The target is a HicB family antitoxin of a type II toxin-antitoxin system from Bradyrhizobium, and the sequence used here may be a single domain of it. The binding site combines a loop rich in aromatic residues with a hydrophobic patch on a helix, bordered by acidic side chains.

Target sequence: MRYQVLIDDNFHYQDESERVKHGVFATPEEAVAACRSIVDEYLTDAFKPGMTADALFESYTLFGEDPFIVPDGPGDATIKFSAWDYARQRCAEIPAV

Starting design, an 84-residue minibinder: SSKELKKLIKKAKKEIKKINAEPRSKVRFTGDKYTVYVLAGEDRKGRKEKKINVRRNVNGKKEYLGSVINPTDKEIDELLKKLQ

The two are predicted to dock like this:
């Protein structure tokens, strides 16, 4: 079974012509980990001491990347992952450390 | 109201001409019903772009209404008319 990760760009929100193929993964766990890494990379780069969780999340919704997982073949299960939900959770965690 | 959005867009027209994409810039104009962002950024391909992004303020959230990338003044006016 194969899981493809695609990336939409929040700066080009709702513009599928800017969509990028990121990679294909053998397991759902690997695909989810890849998506989380993409979001974490943005948040870590964008975070500055003193930013609130809300400010960091707003930055993500404007400039961040929106990775998502599609099945690579017929009959593959849909993986439930939301980059924006994950980013929201991480934005609450990062300023606390 | 349409009057508030026109006022915010007028501010955005001035700001987009001077905003700098190093590597990202955001200027926010917030009213009661609308928030207008003027954005400058650089994508993975190194393209430097500017954007006006309009959201509606609803119950403490900012919901997307529309946007325009690298706009002329005419395109900004067209966005304003579309959202009214």
């Amino acid at each position: 079974m194969r899981y493809q990760v695609l990336i939409d760009d929040n700066f080009h929100y709702q513009d599928e012509s800017e969509r990028v193929k990121h990679g294909v993964f053998a397991t759902p766990e690997e695909a989810v980990a890849a998506c989380r890494s993409i979001v974490d990379e943005y948040l870590t780069d964008a975070f500055k001491p003193g930013m609130t969780a809300d400010a960091l999340f707003e930055s993500y919704t404007l400039f961040g990347e929106d990775p998502f997982i599609v099945p690579d073949g017929p009959g593959d299960a849909t993986i439930k992952f939301s980059a924006w939900d994950y980013a929201r959770q991480r934005c609450a965690e990062i300023p606390a450390v | 109201s349409s009057k508030e959005l026109k006022k915010l867009i007028k501010k955005a027209k001035k700001e987009i001409k001077k905003i700098n994409a190093e590597p990202r810039s955001k200027v926010r104009f917030t009213g009661d019903k609308y928030t207008v962002y003027v954005l400058a950024g650089e994508d993975r391909k190194g393209r430097k772009e500017k954007k006006i992004n309009v959201r509606r303020n609803v119950n403490g959230k900012k919901e997307y209404l529309g946007s325009v990338i690298n706009p002329t003044d005419k395109e900004i006016d067209e966005l304003l008319k579309k959202l009214q």

On the target, the loop runs from N10 to Q14 and includes F11, H12 and Y13. The helical part presents Y42, D45, A46, E58, T61, L62 and F63, while D9 and E65 lie in strands. The binder meets this surface with four strands of its own.

All structures and binding outcomes here are computed predictions, and none comes from an assay. Each step makes one mutation in the template, meaning the best design so far, and is compared with it.

## Step 1: E49Y

Carrying E49Y, the binder is predicted to attach to the target far less firmly. In the template, E49 on the third strand lies against target F11 and hydrogen bonds to target H12. Tyrosine removes the charge and adds a large ring, which may not fit beside this loop. The variant has no reliable modelled placement, so its contacts are unknown. E49 stays.

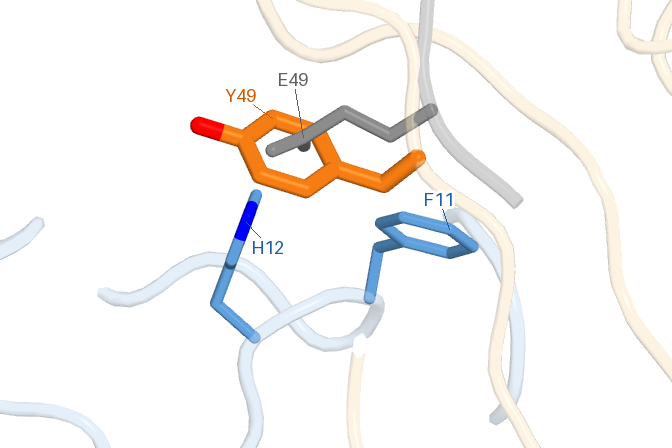
E49Y beside target F11 and H12, with the old side chain in gray, the new one in orange and target residues in blue. Throughout, dashed lines are the polar contacts of just the one model drawn; a bond that most other predictions lack is treated as absent in the text.

## Step 2: E49L

The E49L variant binds the target far worse, by prediction, and again cannot be placed with confidence. Leucine could in principle cover target F11, but its side chain cannot hydrogen bond to target H12. With both an aromatic and an aliphatic replacement faring badly, the carboxylate seems to be what matters, and the template keeps it.

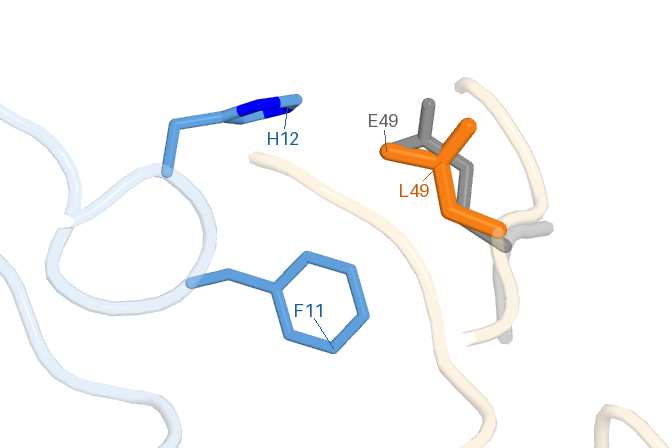
E49L with target F11 and H12.

## Step 3: R24K

With R24K, affinity for the target is expected to decrease. R24, on the binder's first strand, forms a salt bridge with target D45 and rests against target F63. Lysine keeps the F63 contact but loses the bridge despite having the same charge. Arginine's longer reach and broader tip probably make that pairing possible. The mutation is dropped.

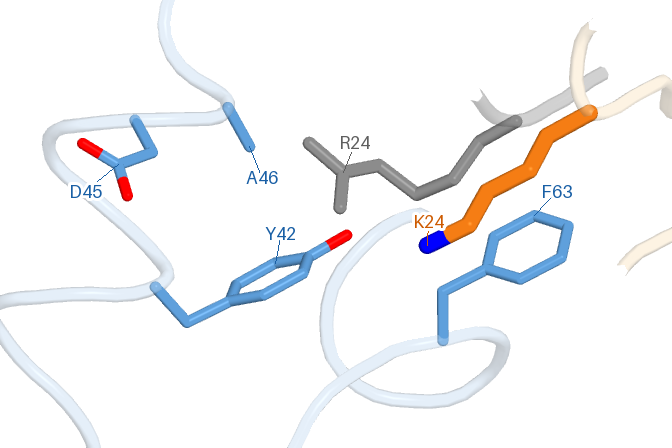
R24K with target Y42, D45, A46 and F63.

## Step 4: L39Y

Here is the prediction for L39Y: binding is sharply down. L39, on the binder's second strand, touches target F11, L62 and F63, linking the loop to the helical patch. The tyrosine variant has no dependable pose. A larger, rigid ring with a polar tip may crowd this hydrophobic junction, so leucine remains the better fit.

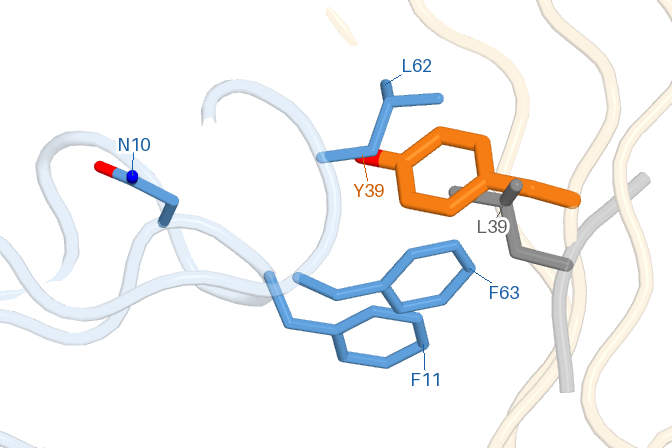
L39Y with target N10, F11, L62 and F63.

## Step 5: L39K

The L39K variant's predicted engagement with the target fades severely, and its position on the target is also uncertain. Lysine is flexible, but it would put a charge among target F11, L62 and F63, where shedding water is likely to be costly. Together, the two replacements suggest that this spot needs a compact, nonpolar side chain. L39 is retained.

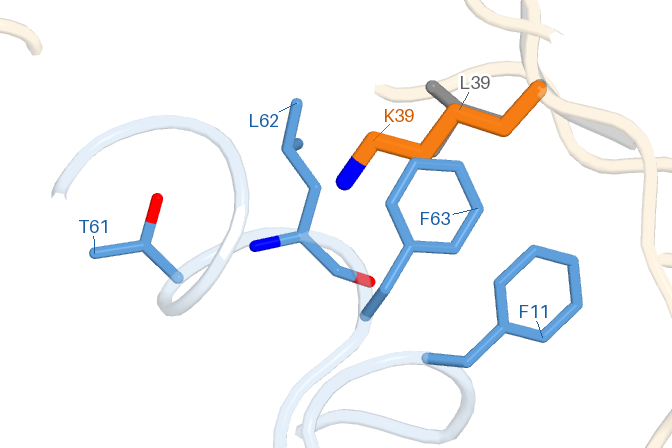
L39K, laid onto the template's pose, with target F11, T61, L62 and F63.

## Step 6: K26H

Carrying K26H, the binder is predicted to attach more firmly. K26, on its first strand, forms a salt bridge with target E58 and leans on target L62. Histidine trades the bridge for a hydrogen bond, keeps the L62 contact and also reaches target F63. Wider coverage of the hydrophobic patch plausibly outweighs the lost charge pair. K26H enters the template.

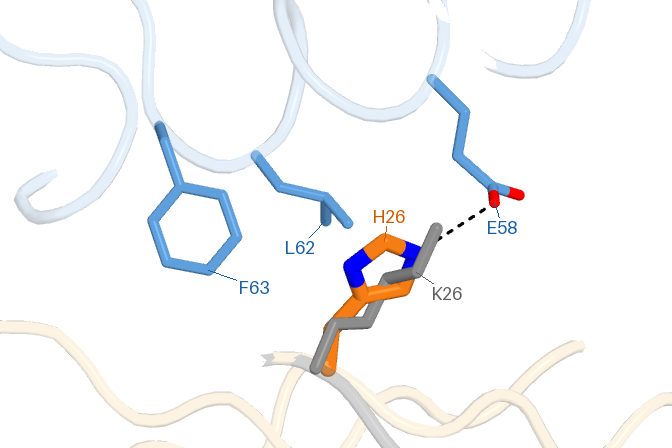
K26H with target E58, L62 and F63.

## Step 7: G41R

The G41R variant binds the target better, according to the prediction. G41, on the binder's second strand, has no side chain and only grazes target F11 and F63. Arginine lies against both rings and forms a salt bridge with target D9, so it appears to fill an empty space while pairing its charge. Elsewhere, binder R24 gains contact with target A46, and binder H26 loses its hydrogen bond to target E58. G41R joins K26H in the template.

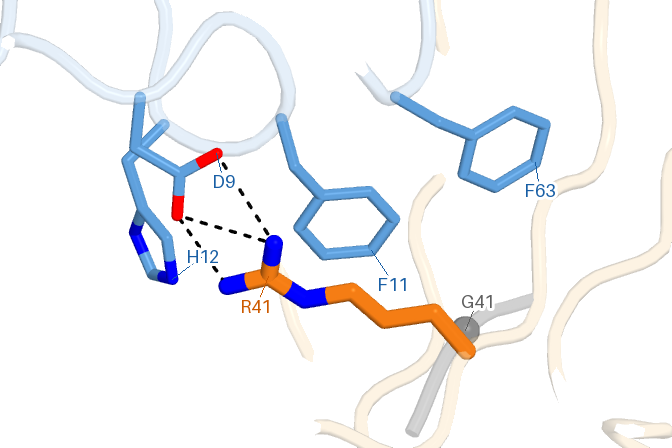
G41R with target D9, F11, H12 and F63.

## Step 8: Y64L

With Y64L, computed affinity decreases steeply. Y64, on the binder's fourth strand, sits against target Y13, and leucine still touches that residue. The contacts alone therefore do not explain so large a loss. One possibility is that a broad, flat ring suits the target's tyrosine much better than a branched chain does. Y64 stays.

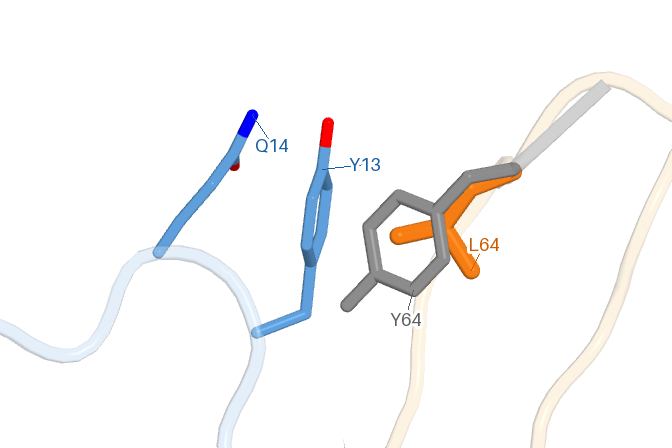
Y64L with target Y13 and Q14.

## Step 9: L65K

The call for L65K is that predicted binding is about flat. Neither leucine nor lysine at this position on the binder's fourth strand makes lasting contact with the target, which probably explains the tolerance. A hydrogen bond that the template's R24 makes to target Y42 disappears at no evident cost. The template is unchanged.

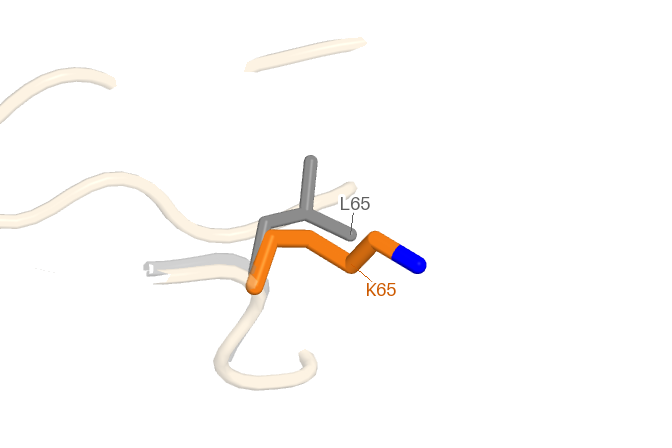
L65K, with no target residue close enough to be drawn.

## Step 10: I69L

The I69L variant's engagement with the target is expected to fade. On the binder's fourth strand, both isomers rest against target H12. Binder R41 gains a hydrogen bond to target H12 and binder Y64 meets target Q14, while binder R24 loses contact with target A46. These mixed shifts give no clear cause, though isoleucine's branching near the backbone may suit the strand better. I69 is kept.

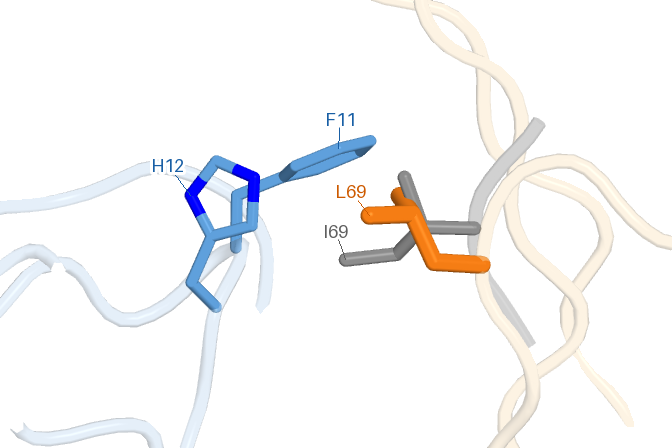
I69L with target F11 and H12.

## Step 11: Y37Q

Carrying Y37Q, the binder is modelled as attaching less firmly. Y37, on its second strand, hydrogen bonds to target E58 and lies across target E58 and L62. Glutamine preserves the hydrogen bond but not the packing, and binder R55 loses its hydrogen bond to target T61. The ring's surface thus seems to contribute something that a polar group alone cannot. The template keeps Y37.

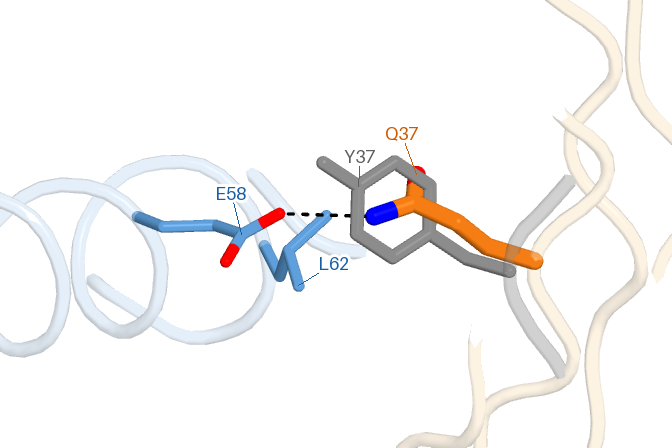
Y37Q with target E58 and L62.

## Step 12: K51R

The K51R variant is predicted to bind the target worse. K51, on the binder's third strand, lies along target F11 and hydrogen bonds to its backbone. Arginine does both and adds a bond to the backbone of target N10. Binder Y64 also gains contact with target Q14, while binder R24 parts from target A46. The contacts do not readily explain the decline, although the bulkier tip may sit less comfortably against the loop. K51 stays.

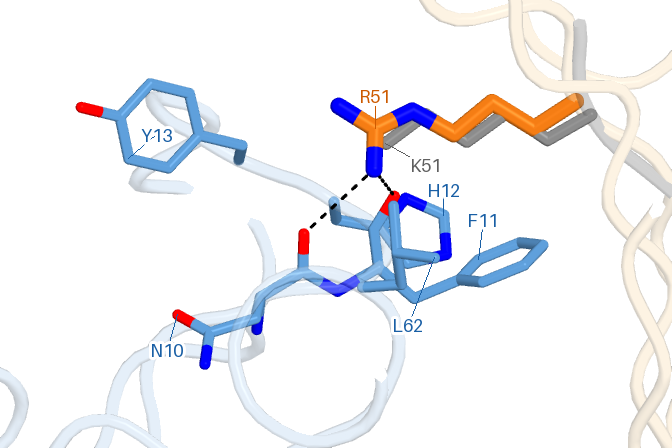
K51R with target N10, F11, H12, Y13 and L62.

## Step 13: I69M

With I69M, affinity is expected to decrease. Methionine keeps isoleucine's contact with target H12 and extends to target F11, and binder R41 gains a hydrogen bond to H12. As with leucine, added contacts do not bring a better outcome. Both results fit a preference for a stiff, beta-branched residue on this strand, and the template retains isoleucine.

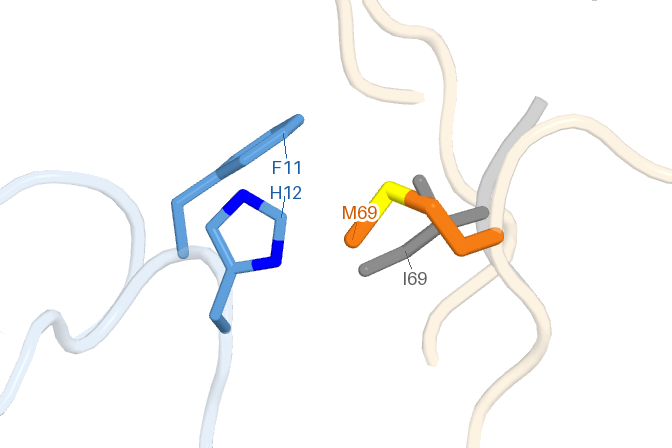
I69M with target F11 and H12.

## Step 14: K50I

Here is the prediction for K50I: binding is down. At this position on the binder's third strand, lysine and isoleucine alike only brush target F11. The one change in contacts is that binder R24 no longer touches target A46. Any effect is probably indirect, and its cause is unclear. The mutation is not carried forward.

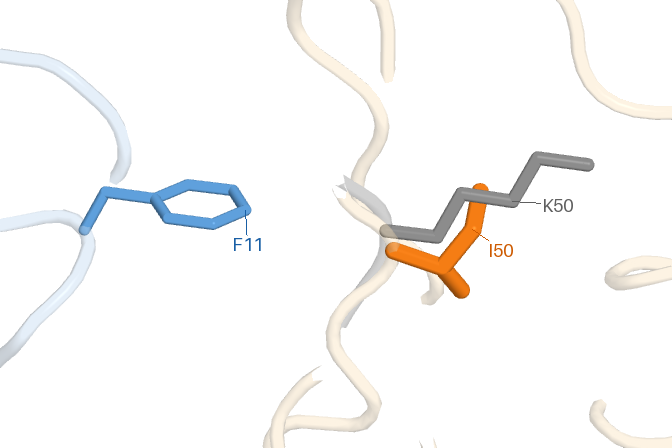
K50I with target F11.

## Step 15: Y37T

The Y37T variant's modelled engagement with the target weakens. Threonine generally suits a strand, but here it seems too short to reach target E58 and L62, and it holds no consistent contact. The hydrogen bonds from binder R24 to target Y42 and from binder R55 to target T61 also go. Like the glutamine variant, this points to the value of the ring, and Y37 stays.

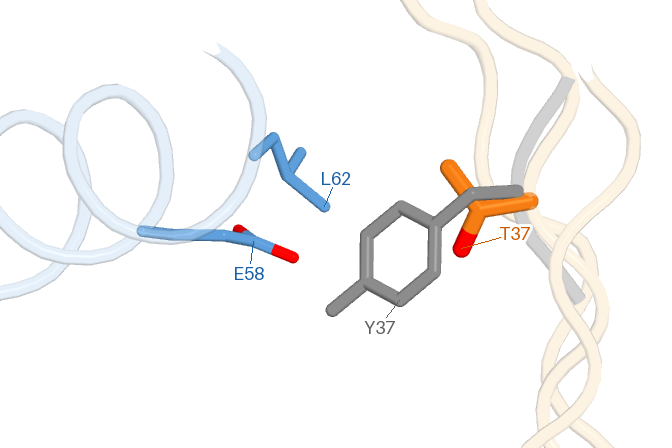
Y37T with target E58 and L62.

## Step 16: R24P

Carrying R24P, the binder is predicted to hold the target less firmly. In the current template, R24 touches target Y42, A46 and F63, hydrogen bonds to Y42 and forms the salt bridge with target D45. Proline keeps only the F63 contact. That loss is the likely cause, and proline's constrained backbone may also disturb the first strand. R24 is retained.

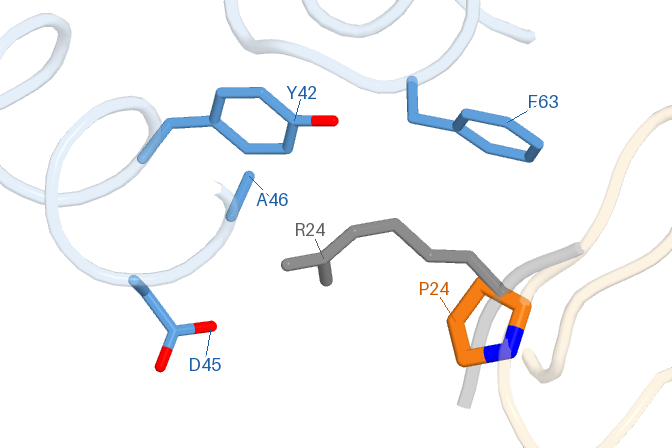
R24P with target Y42, D45, A46 and F63.

## Step 17: K51F

The K51F variant binds far worse, by prediction, with no trustworthy placement on the target. A ring might seem a natural partner for target F11, but phenylalanine cannot donate the hydrogen bond that binder K51 makes to that residue's backbone. Taken with the arginine result, this suggests that the position needs a slender donor. The template keeps lysine.

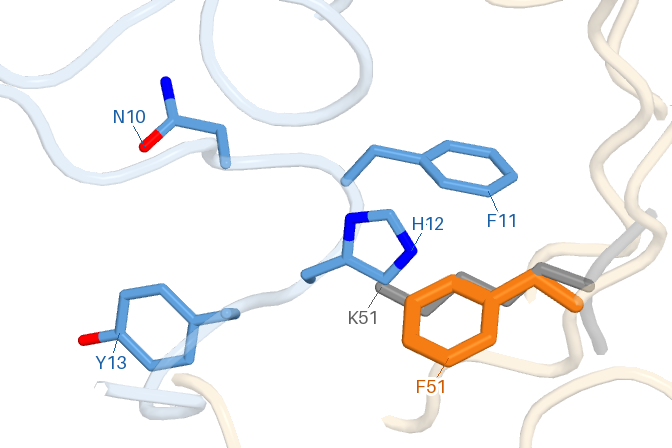
K51F with target N10, F11, H12 and Y13.

## Step 18: H26I

With H26I, affinity for the target is expected to increase. The template's H26 no longer bonds to target E58 and simply rests on target L62 and F63. Isoleucine touches the same pair, and its nonpolar, strand-friendly side chain probably matches them better. Binder R55 gains contact with target L62 and binder I69 with target F11, while binder R24 loses its hydrogen bond to target Y42. H26I enters the template alongside G41R.

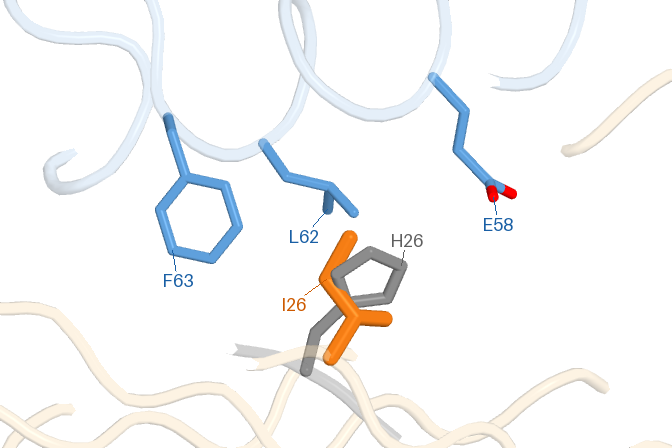
H26I with target E58, L62 and F63.

## Step 19: R24I

The call for R24I is that predicted binding is down. Isoleucine still touches target F63, but it gives up arginine's salt bridge with target D45 and its contacts with target Y42 and A46. Lysine, proline and isoleucine all lose that bridge and all fare worse, which suggests that covering F63 is not enough here. R24 stays.

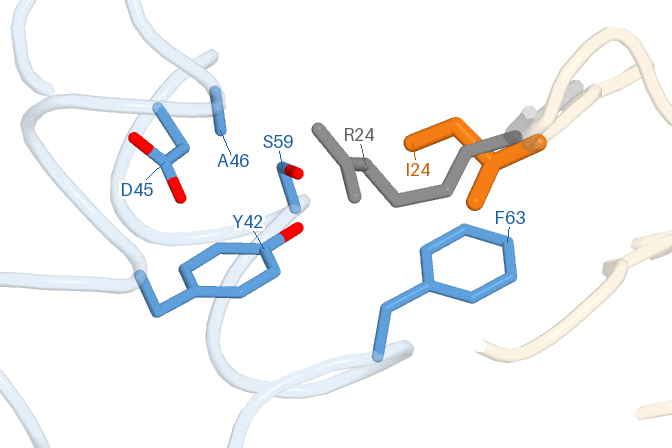
R24I with target Y42, D45, A46, S59 and F63.

## The best design

The best design is the template from step 18. It differs from the start by K26I/G41R, with position 26 reached by way of histidine. It is predicted to bind far better than the starting design, and its interface is modelled with confidence.

Final sequence: SSKELKKLIKKAKKEIKKINAEPRSIVRFTGDKYTVYVLAREDRKGRKEKKINVRRNVNGKKEYLGSVINPTDKEIDELLKKLQ

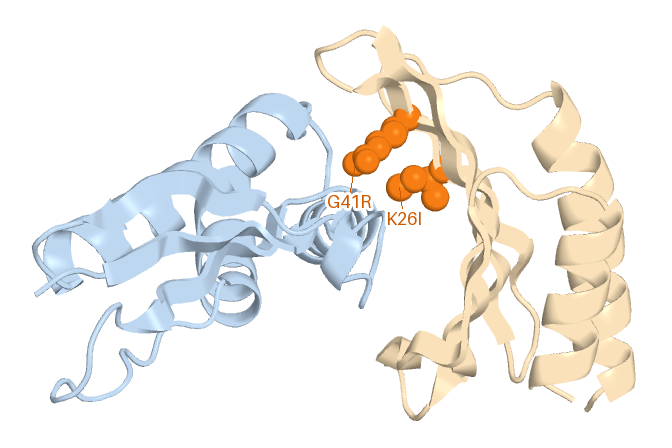
The whole final complex, with the target in pale blue, the binder in pale orange and the side chains of K26I/G41R as orange spheres.

## What this target wants from a binder

The predictions favor close, nonpolar coverage of target F11, L62 and F63. Binder L39 touches all three, and I26 serves the helical patch better than histidine or lysine does. Tyrosines are favored on either side, with binder Y37 against target E58 and L62, and binder Y64 against target Y13. At binder position 69, beside target F11 and H12, isoleucine is preferred to leucine or methionine.

Around this core, the predictions favor side chains that pack with their stems and make a polar contact with their tips. Binder R24 pairs with target D45, binder R41 with target D9, binder E49 with target H12, and binder K51 with the backbone of target F11.

The changes most worth avoiding in the binder are those with the largest predicted losses: a bulky ring or a charge at 39, tyrosine or leucine in place of E49, phenylalanine in place of K51, and leucine in place of Y64. Even exchanging lysine and arginine is unfavorable at 24 and 51, and extra contacts do not by themselves mean better predicted binding.